# Side-chain replacements in a minibinder against a Chloroflexota PLAT domain-containing protein

Target sequence: MSIIEWEDKLVKQNTYTIWIRTGDDALAGTDSNVFIQLFGTTGKTESIHLPARDIFSFEAGGTDQYVLEVPDIGDLTRCCIGHDDSEGDSGWYVVDVRIADDETDREWLFTFNQWIGKAESGKLFACVDLSH

Starting binder sequence: MTLADYLAYRSKYRLYSRWHREFAGKYRAAKRAGRPRDARFFRRPARRYRRKYSFALEKMREYLRARRQ

The predicted pose of the binder on its target:
Amino acid sequence: MSIIEWEDKLVKQNTYTIWIRTGDDALAGTDSNVFIQLFGTTGKTESIHLPARDIFSFEAGGTDQYVLEVPDIGDLTRCCIGHDDSEGDSGWYVVDVRIADDETDREWLFTFNQWIGKAESGKLFACVDLSH
Amino acid sequence: MTLADYLAYRSKYRLYSRWHREFAGKYRAAKRAGRPRDARFFRRPARRYRRKYSFALEKMREYLRARRQ
């Protein structure tokens, strides 16, 4: 067993299930690459690409589910989500992101209710902080 | 492919073909009005939903072909 493999076993991992809800407007969805980043009390993840599962991923009116295994970052405090606008500049309307810690009963709801990347100014991420 | 899968694709086909028709109509109206920025704006979702309904339709056809055997 290499020192790197041993260190990986010592880093506490946590598994999150994530549900991302896209708005119902026919222009709300995105075919661009989507990314998420989670922030917690003890750390943060890298930006994580959420690969499209099929042509219907992140469709208007849909909910997309992902399971992520990442180093433990404590209780979640902020969620950032965005896209790379690779398919155009119509933007993506995100309603909310619900996250469950699969190893505990903790859940978090990050309410966005906003367009991401609609303006040419190019802000392709939005972040929501939990005060509580 | 199950019957449930077929019905789900049929629902997507119906929704996306309707959205395609709506945006294609808006595109043509914008062209007739001499509004090229609006025409480009509606062309994108019209093309997007054409791709999506075409994919769903092909999945439905796969199911129907399998049943004809």

The target was a PLAT domain-containing protein from Chloroflexota, and the site lay entirely in its loops. These offered hydrophobic surface at Ala26, Leu27, Ile55, Phe56 and Ala60, interspersed with acidic residues including Asp31, Glu59 and Asp89. The 69-residue binder met them with two helices rich in aromatic and basic side chains.

All structures and binding outcomes here were computed, and none was checked by experiment. Each mutant was made from the best design so far, the incumbent, and compared with it.

## Mutant 1: K12R

Lys12, in the binder's first helix, lay against target Phe56 and formed a salt bridge with target Glu59. Placing K12R in the incumbent shifted predicted binding sharply for the worse.

The mutant could not be positioned reliably on the target. Arginine keeps the positive charge, so its bulkier tip may have been hard to accommodate in this particular design, but there were no dependable contacts to confirm that.

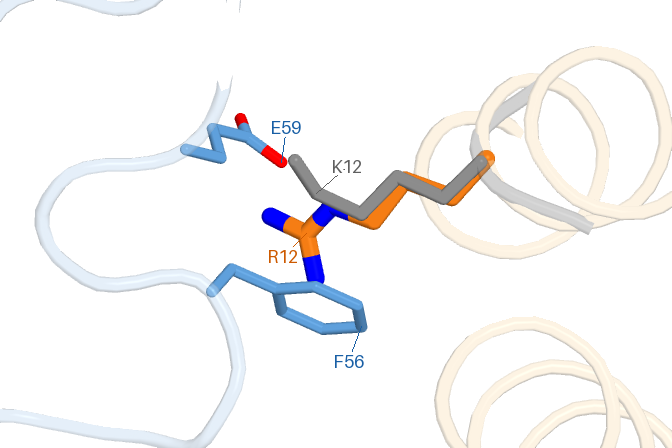
K12R overlaid on the earlier pose near target Phe56 and Glu59, with the old side chain gray, the new one orange and target residues blue. Only one of the repeated predictions is pictured each time, with dashes for its possible hydrogen bonds; the text follows the consensus of the predictions, so the two can differ.

## Mutant 2: F55G

Phe55, in the binder's second helix, rested against target Ile55 and Phe56. The calculations indicated that F55G strongly disfavored complex formation.

No trustworthy binding arrangement emerged. Glycine removes the ring that covered this hydrophobic patch and is also a poor helix former, and either effect could have contributed.

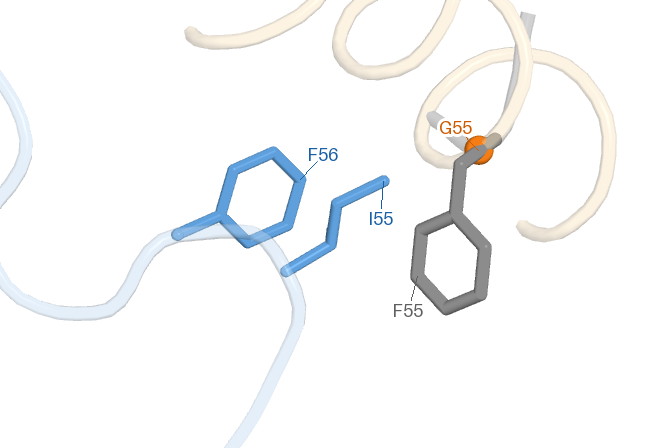
F55G laid onto the earlier pose, with target Ile55 and Phe56.

## Mutant 3: R48I

Binder Arg48 reached from the second helix to pair with target Asp31. From the models, it would seem that R48I left affinity much lower.

The binder's placement became uncertain. A short, branched hydrocarbon cannot form a salt bridge, so the likely cost was taking a positive partner away from an acidic part of the site. The starting design remained the incumbent.

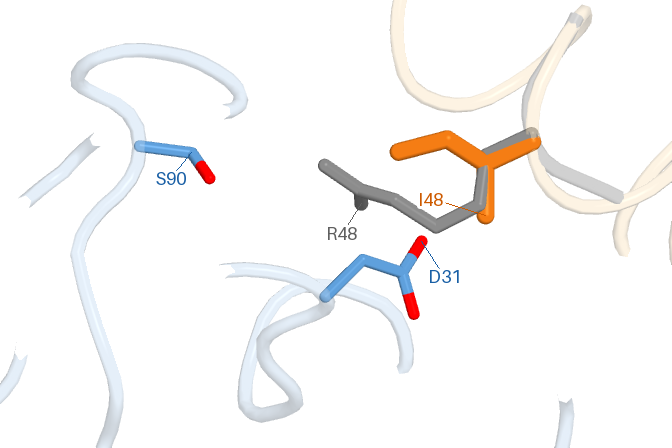
R48I superimposed on the earlier pose, with target Asp31 and Ser90.

## Mutant 4: P45V

Pro45 sat within the binder's second helix, touching target Leu27. The predicted affinity conferred by P45V exceeded that of the incumbent, and the replacement was carried forward.

Val45 still touched Leu27, while the salt bridge from binder Arg51 to target Asp31 disappeared. Proline lacks the backbone NH needed for regular helical hydrogen bonding, so valine may have relieved a distortion while preserving the hydrophobic contact.

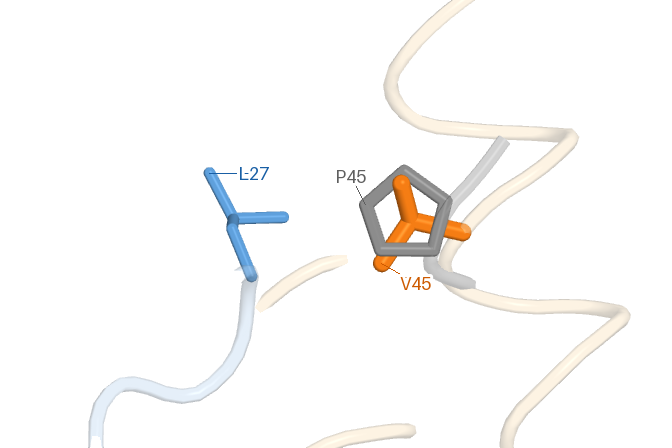
P45V beside target Leu27.

## Mutant 5: K12R

In the binder now carrying Val45, Lys12 still contacted target Phe56 and Glu59. This time the prediction for K12R was enhanced binding, and the mutant became the incumbent.

Arg12 kept both the packing against Phe56 and the salt bridge to Glu59. Its flat guanidinium group can suit an aromatic ring and a carboxylate together, but the contacts did not explain the reversal from mutant 1. The two backgrounds differed only by P45V, which perhaps changed how the binder sat enough to accommodate arginine.

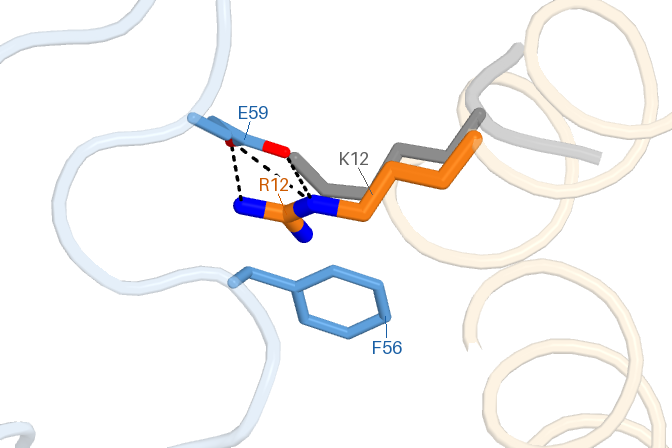
K12R with target Phe56 and Glu59.

## Mutant 6: R14E

Arg14, on the binder's first helix, had no persistent contact with the target. With R14E, the binder was predicted to grip about as well as before, and the incumbent stayed.

Glu14 found no lasting partner on the target either. Even a charge reversal was tolerated, presumably because this position lay outside the interface.

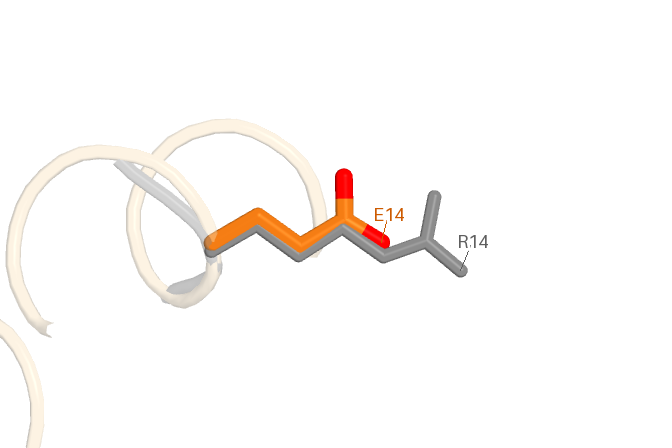
R14E, with no target residue near enough to be drawn.

## Mutant 7: F55Y

Binder Phe55 covered target Ile55 and Phe56. F55Y, when placed in the incumbent, left modelled binding about where it was and was not kept.

Tyr55 covered the same residues. Read alongside the glycine result, this suggested that the ring did the useful work and that a hydroxyl added little.

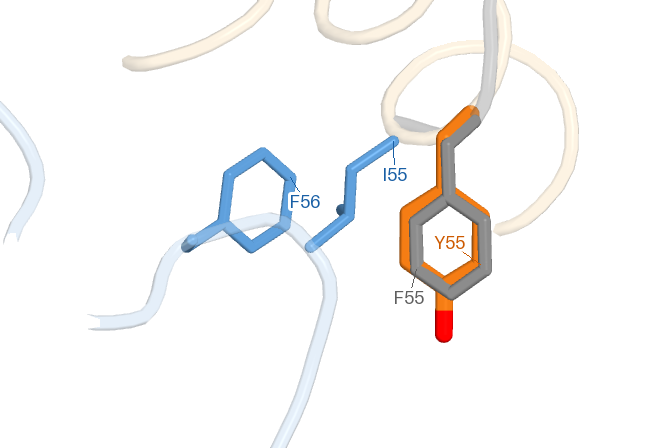
F55Y next to target Ile55 and Phe56.

## Mutant 8: Y16N

Tyr16, in the binder's first helix, leaned on target Phe56 and hydrogen-bonded to target Glu59. According to the calculations, Y16N heavily disfavored complex formation.

Asn16 only grazed those residues. Asparagine can form hydrogen bonds, but it probably lacked both the reach to engage Glu59 and the nonpolar surface to cover Phe56.

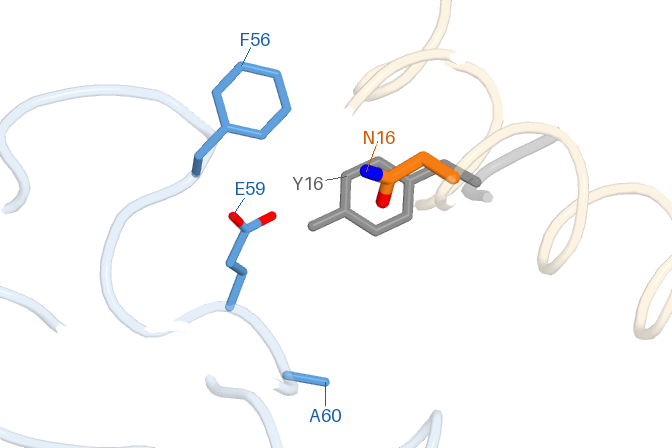
Y16N with target Phe56, Glu59 and Ala60.

## Mutant 9: Y49F

Tyr49, on the binder's second helix, made a hydrogen bond to the backbone of target Ala26. Y49F appeared to leave predicted affinity higher, so it joined P45V and K12R in the incumbent.

Phe49 made a nonpolar contact with Ala26 instead. A hydroxyl must shed water to enter an interface, and the original hydrogen bond may not have repaid that cost. The plain ring was plausibly a better neighbor for alanine.

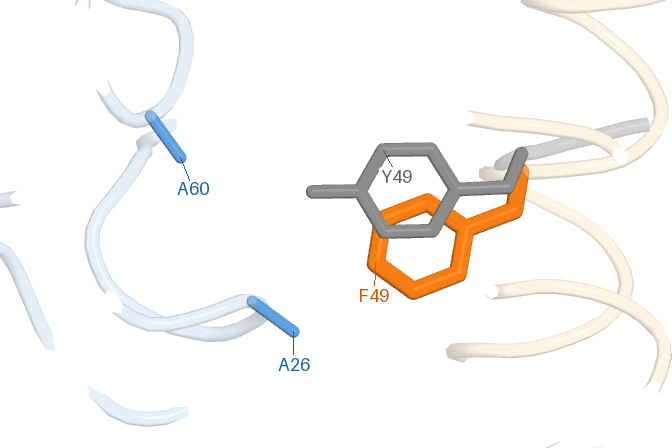
Y49F near target Ala26 and Ala60.

## Mutant 10: A56V

Ala56, in the binder's second helix, just brushed target Phe56. The computed affinity with A56V trailed far behind the incumbent's.

Val56 made fuller contact with Phe56, so the contacts alone did not explain the loss. Its branched side chain may have crowded a ring already surrounded by binder residues, and valine also favors helices less than alanine does.

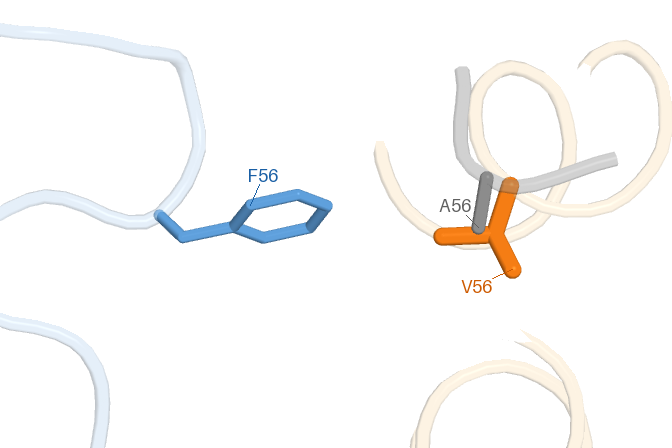
A56V beside target Phe56.

## Mutant 11: F23Y

Phe23, on the binder's first helix, lay across target Ala26 and Leu27. The predicted call on F23Y was no appreciable change in binding, so phenylalanine stayed.

Tyr23 retained the Leu27 contact but not the one with Ala26. An aromatic ring against Leu27 may have been enough at this position.

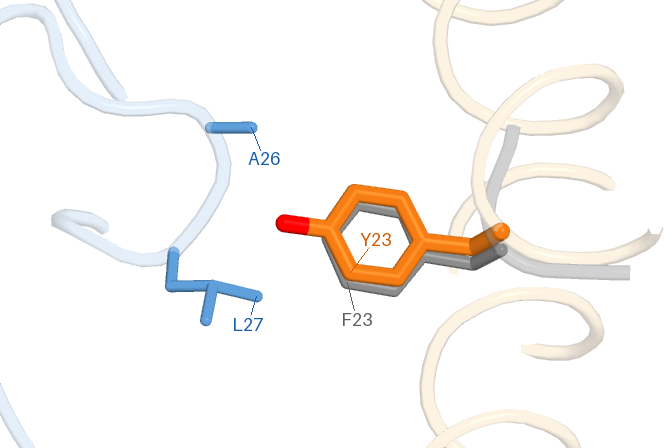
F23Y with target Ala26 and Leu27.

## Mutant 12: F41W

In the incumbent, Phe41 of the second helix touched target Leu27 and Ser90. With F41W, the binder's modelled grip was about the same, and the replacement was not adopted.

Trp41 lay against target Asp89 and Ser90, giving up Leu27. The larger ring seemingly traded one contact for another of similar value.

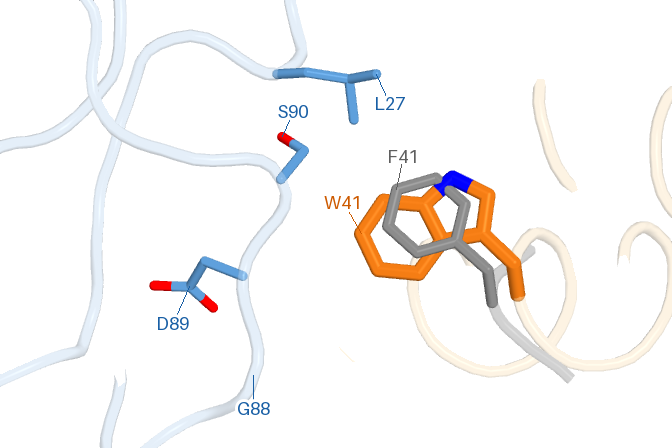
F41W among target Leu27, Gly88, Asp89 and Ser90.

## Mutant 13: Y16L

Binder Tyr16 offered its ring to target Phe56 and a hydrogen bond to target Glu59. Introducing Y16L into the incumbent shifted predicted binding unfavorably.

Leu16 stayed in contact with Phe56 but could not hydrogen-bond to Glu59. Preserving the hydrophobic part of tyrosine's job may explain why leucine cost less than asparagine had.

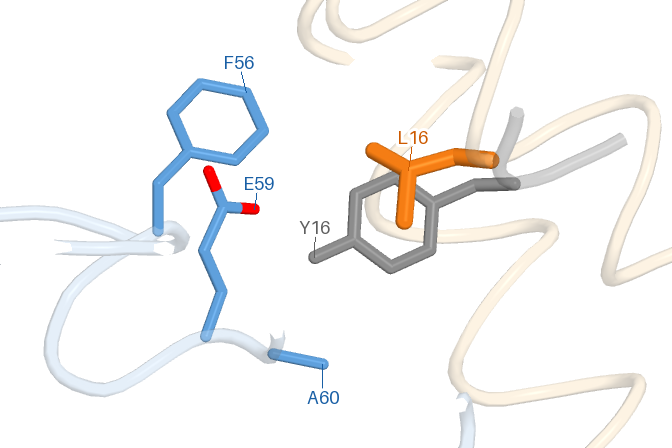
Y16L near target Phe56, Glu59 and Ala60.

## Mutant 14: Y16E

This replacement put an acid in place of binder Tyr16, the partner of target Phe56 and Glu59. The calculations showed Y16E strongly disfavoring complex formation.

The models gave no reliable bound geometry. Glutamate removed the aromatic surface and would have brought a negative charge close to Glu59, probably adding repulsion to the loss of packing.

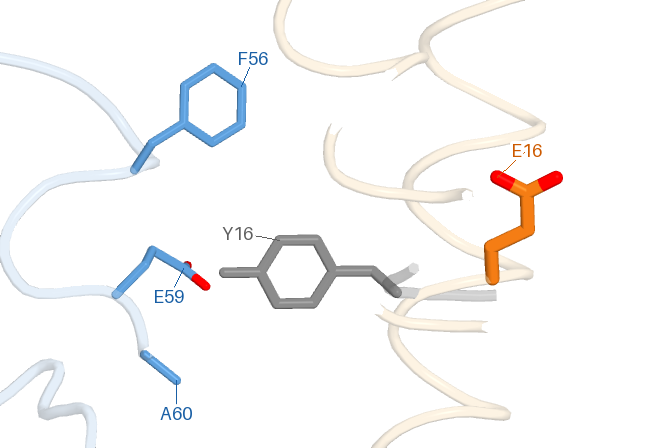
Y16E with target Phe56, Glu59 and Ala60.

## Mutant 15: W19I

Trp19, in the binder's first helix, spanned target Ala26 and Ala60. W19I appeared to leave expected affinity far lower.

Ile19 reached only Ala26. Elsewhere, binder Phe23 lost target Ala26, and binder Phe41 and Val45 lost target Leu27, although binder Phe49 gained contact with that leucine. These scattered changes suggested that the broad indole had helped seat the whole hydrophobic cluster.

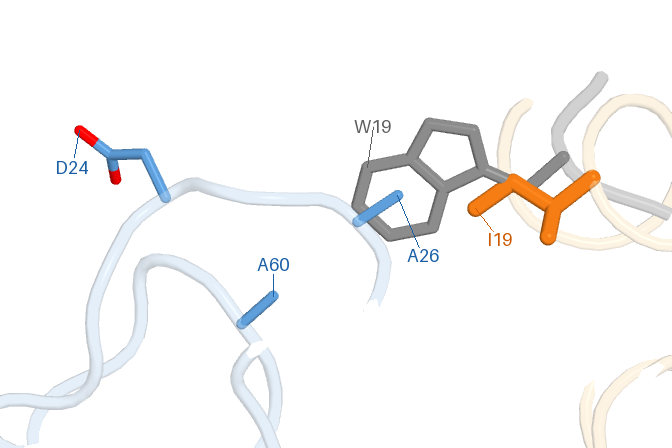
W19I with target Asp24, Ala26 and Ala60.

## Mutant 16: K52L

Lys52, on the binder's second helix, formed a salt bridge with target Asp31 and lay along target Ile55 while hydrogen-bonding to its backbone. The predicted affinity conferred by K52L fell far short of the incumbent's.

The mutant had no well-defined position on the target. Leucine could imitate lysine's hydrocarbon stem, but the missing ammonium group was probably needed to link Asp31 with the Ile55 backbone.

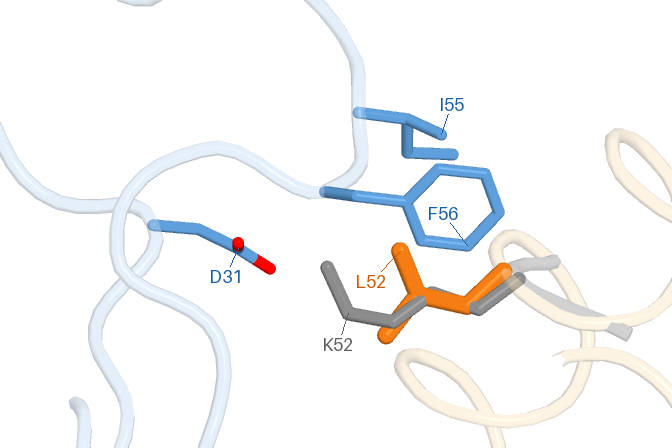
K52L overlaid on the earlier pose, with target Asp31, Ile55 and Phe56.

## Mutant 17: K52F

Here an aromatic ring replaced binder Lys52, which bridged target Asp31 and Ile55. The prediction for K52F was greatly reduced binding.

Again the complex could not be modelled with confidence. A larger hydrophobic group did not rescue the position, supporting the inference that lysine's charge and hydrogen bonding mattered.

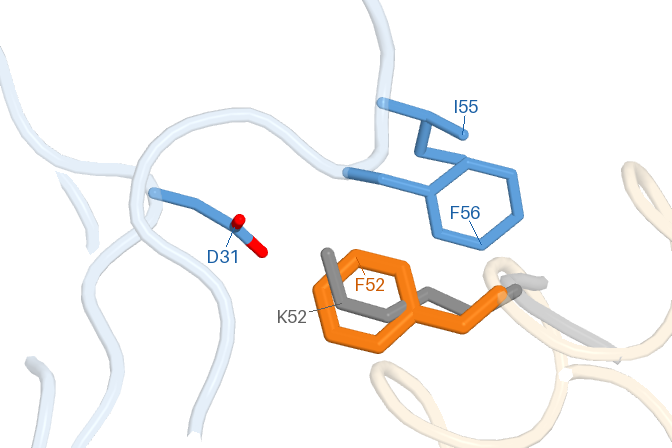
K52F laid onto the earlier pose, with target Asp31, Ile55 and Phe56.

## Mutant 18: R12L

Binder Arg12 rested on target Phe56 and paired with target Glu59. With R12L, the binder was predicted to grip far worse.

No dependable placement was found. Leucine offers nonpolar surface but nothing for a carboxylate, so the lost salt bridge was a likely cause. Charge could not be the whole story at this position, given arginine's poor showing in mutant 1.

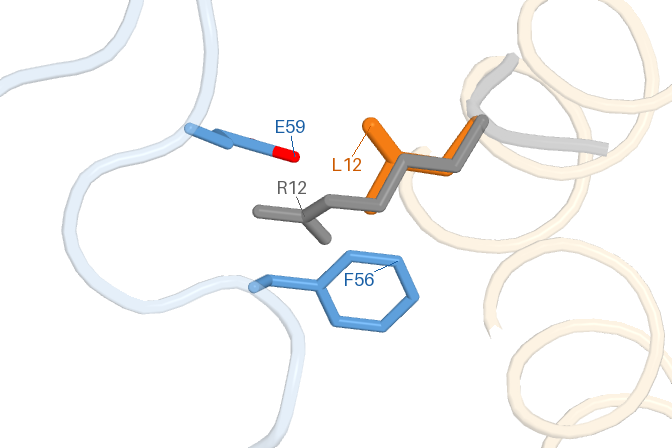
R12L near target Phe56 and Glu59.

## The resulting design and what the target wants

The best design overall carried P45V, K12R and Y49F. It was predicted to bind far better than the starting design, and its interface was modelled with confidence.

Final binder sequence: MTLADYLAYRSRYRLYSRWHREFAGKYRAAKRAGRPRDARFFRRVARRFRRKYSFALEKMREYLRARRQ

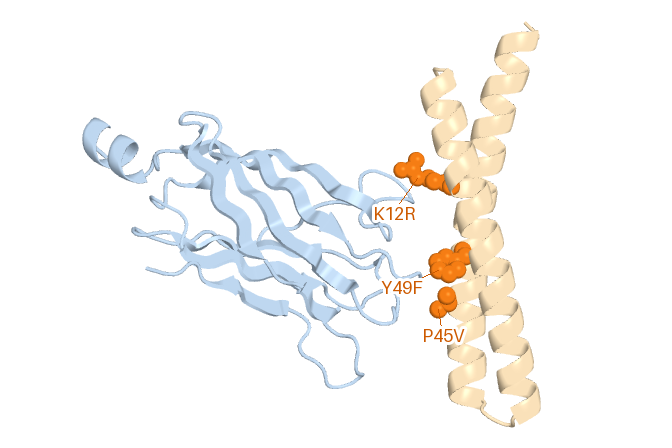
The whole final complex, with the target pale blue, the binder pale orange and the side chains changed by K12R, P45V and Y49F as orange spheres.

The predictions favored long, positive side chains facing the target's acids: binder Arg12 at Glu59, Arg48 at Asp31 and Asp89, and Lys52 at Asp31 and the Ile55 backbone. Every hydrophobic replacement tried at these positions was very costly. Arginine outdid lysine at position 12 only once Val45 was present, so a rejected replacement can merit another try in a changed background.

Around target Ile55 and Phe56, the models favored an aromatic ring at binder position 55 and tyrosine at 16, where it supplied both packing and a hydrogen bond. Binder Tyr9 also touched Phe56 but was never varied. Around target Ala26, Leu27 and Ala60, they favored the broad ring of binder Trp19, phenylalanine over tyrosine at 49, and valine over proline at 45. Positions 23 and 41 each tolerated another aromatic residue without gain.

For predicted binding, the things to avoid were shrinking the rings at binder positions 16, 19 and 55, putting an acid opposite target Glu59, enlarging binder Ala56 to valine, and removing the positive charge from binder positions 12, 48 or 52.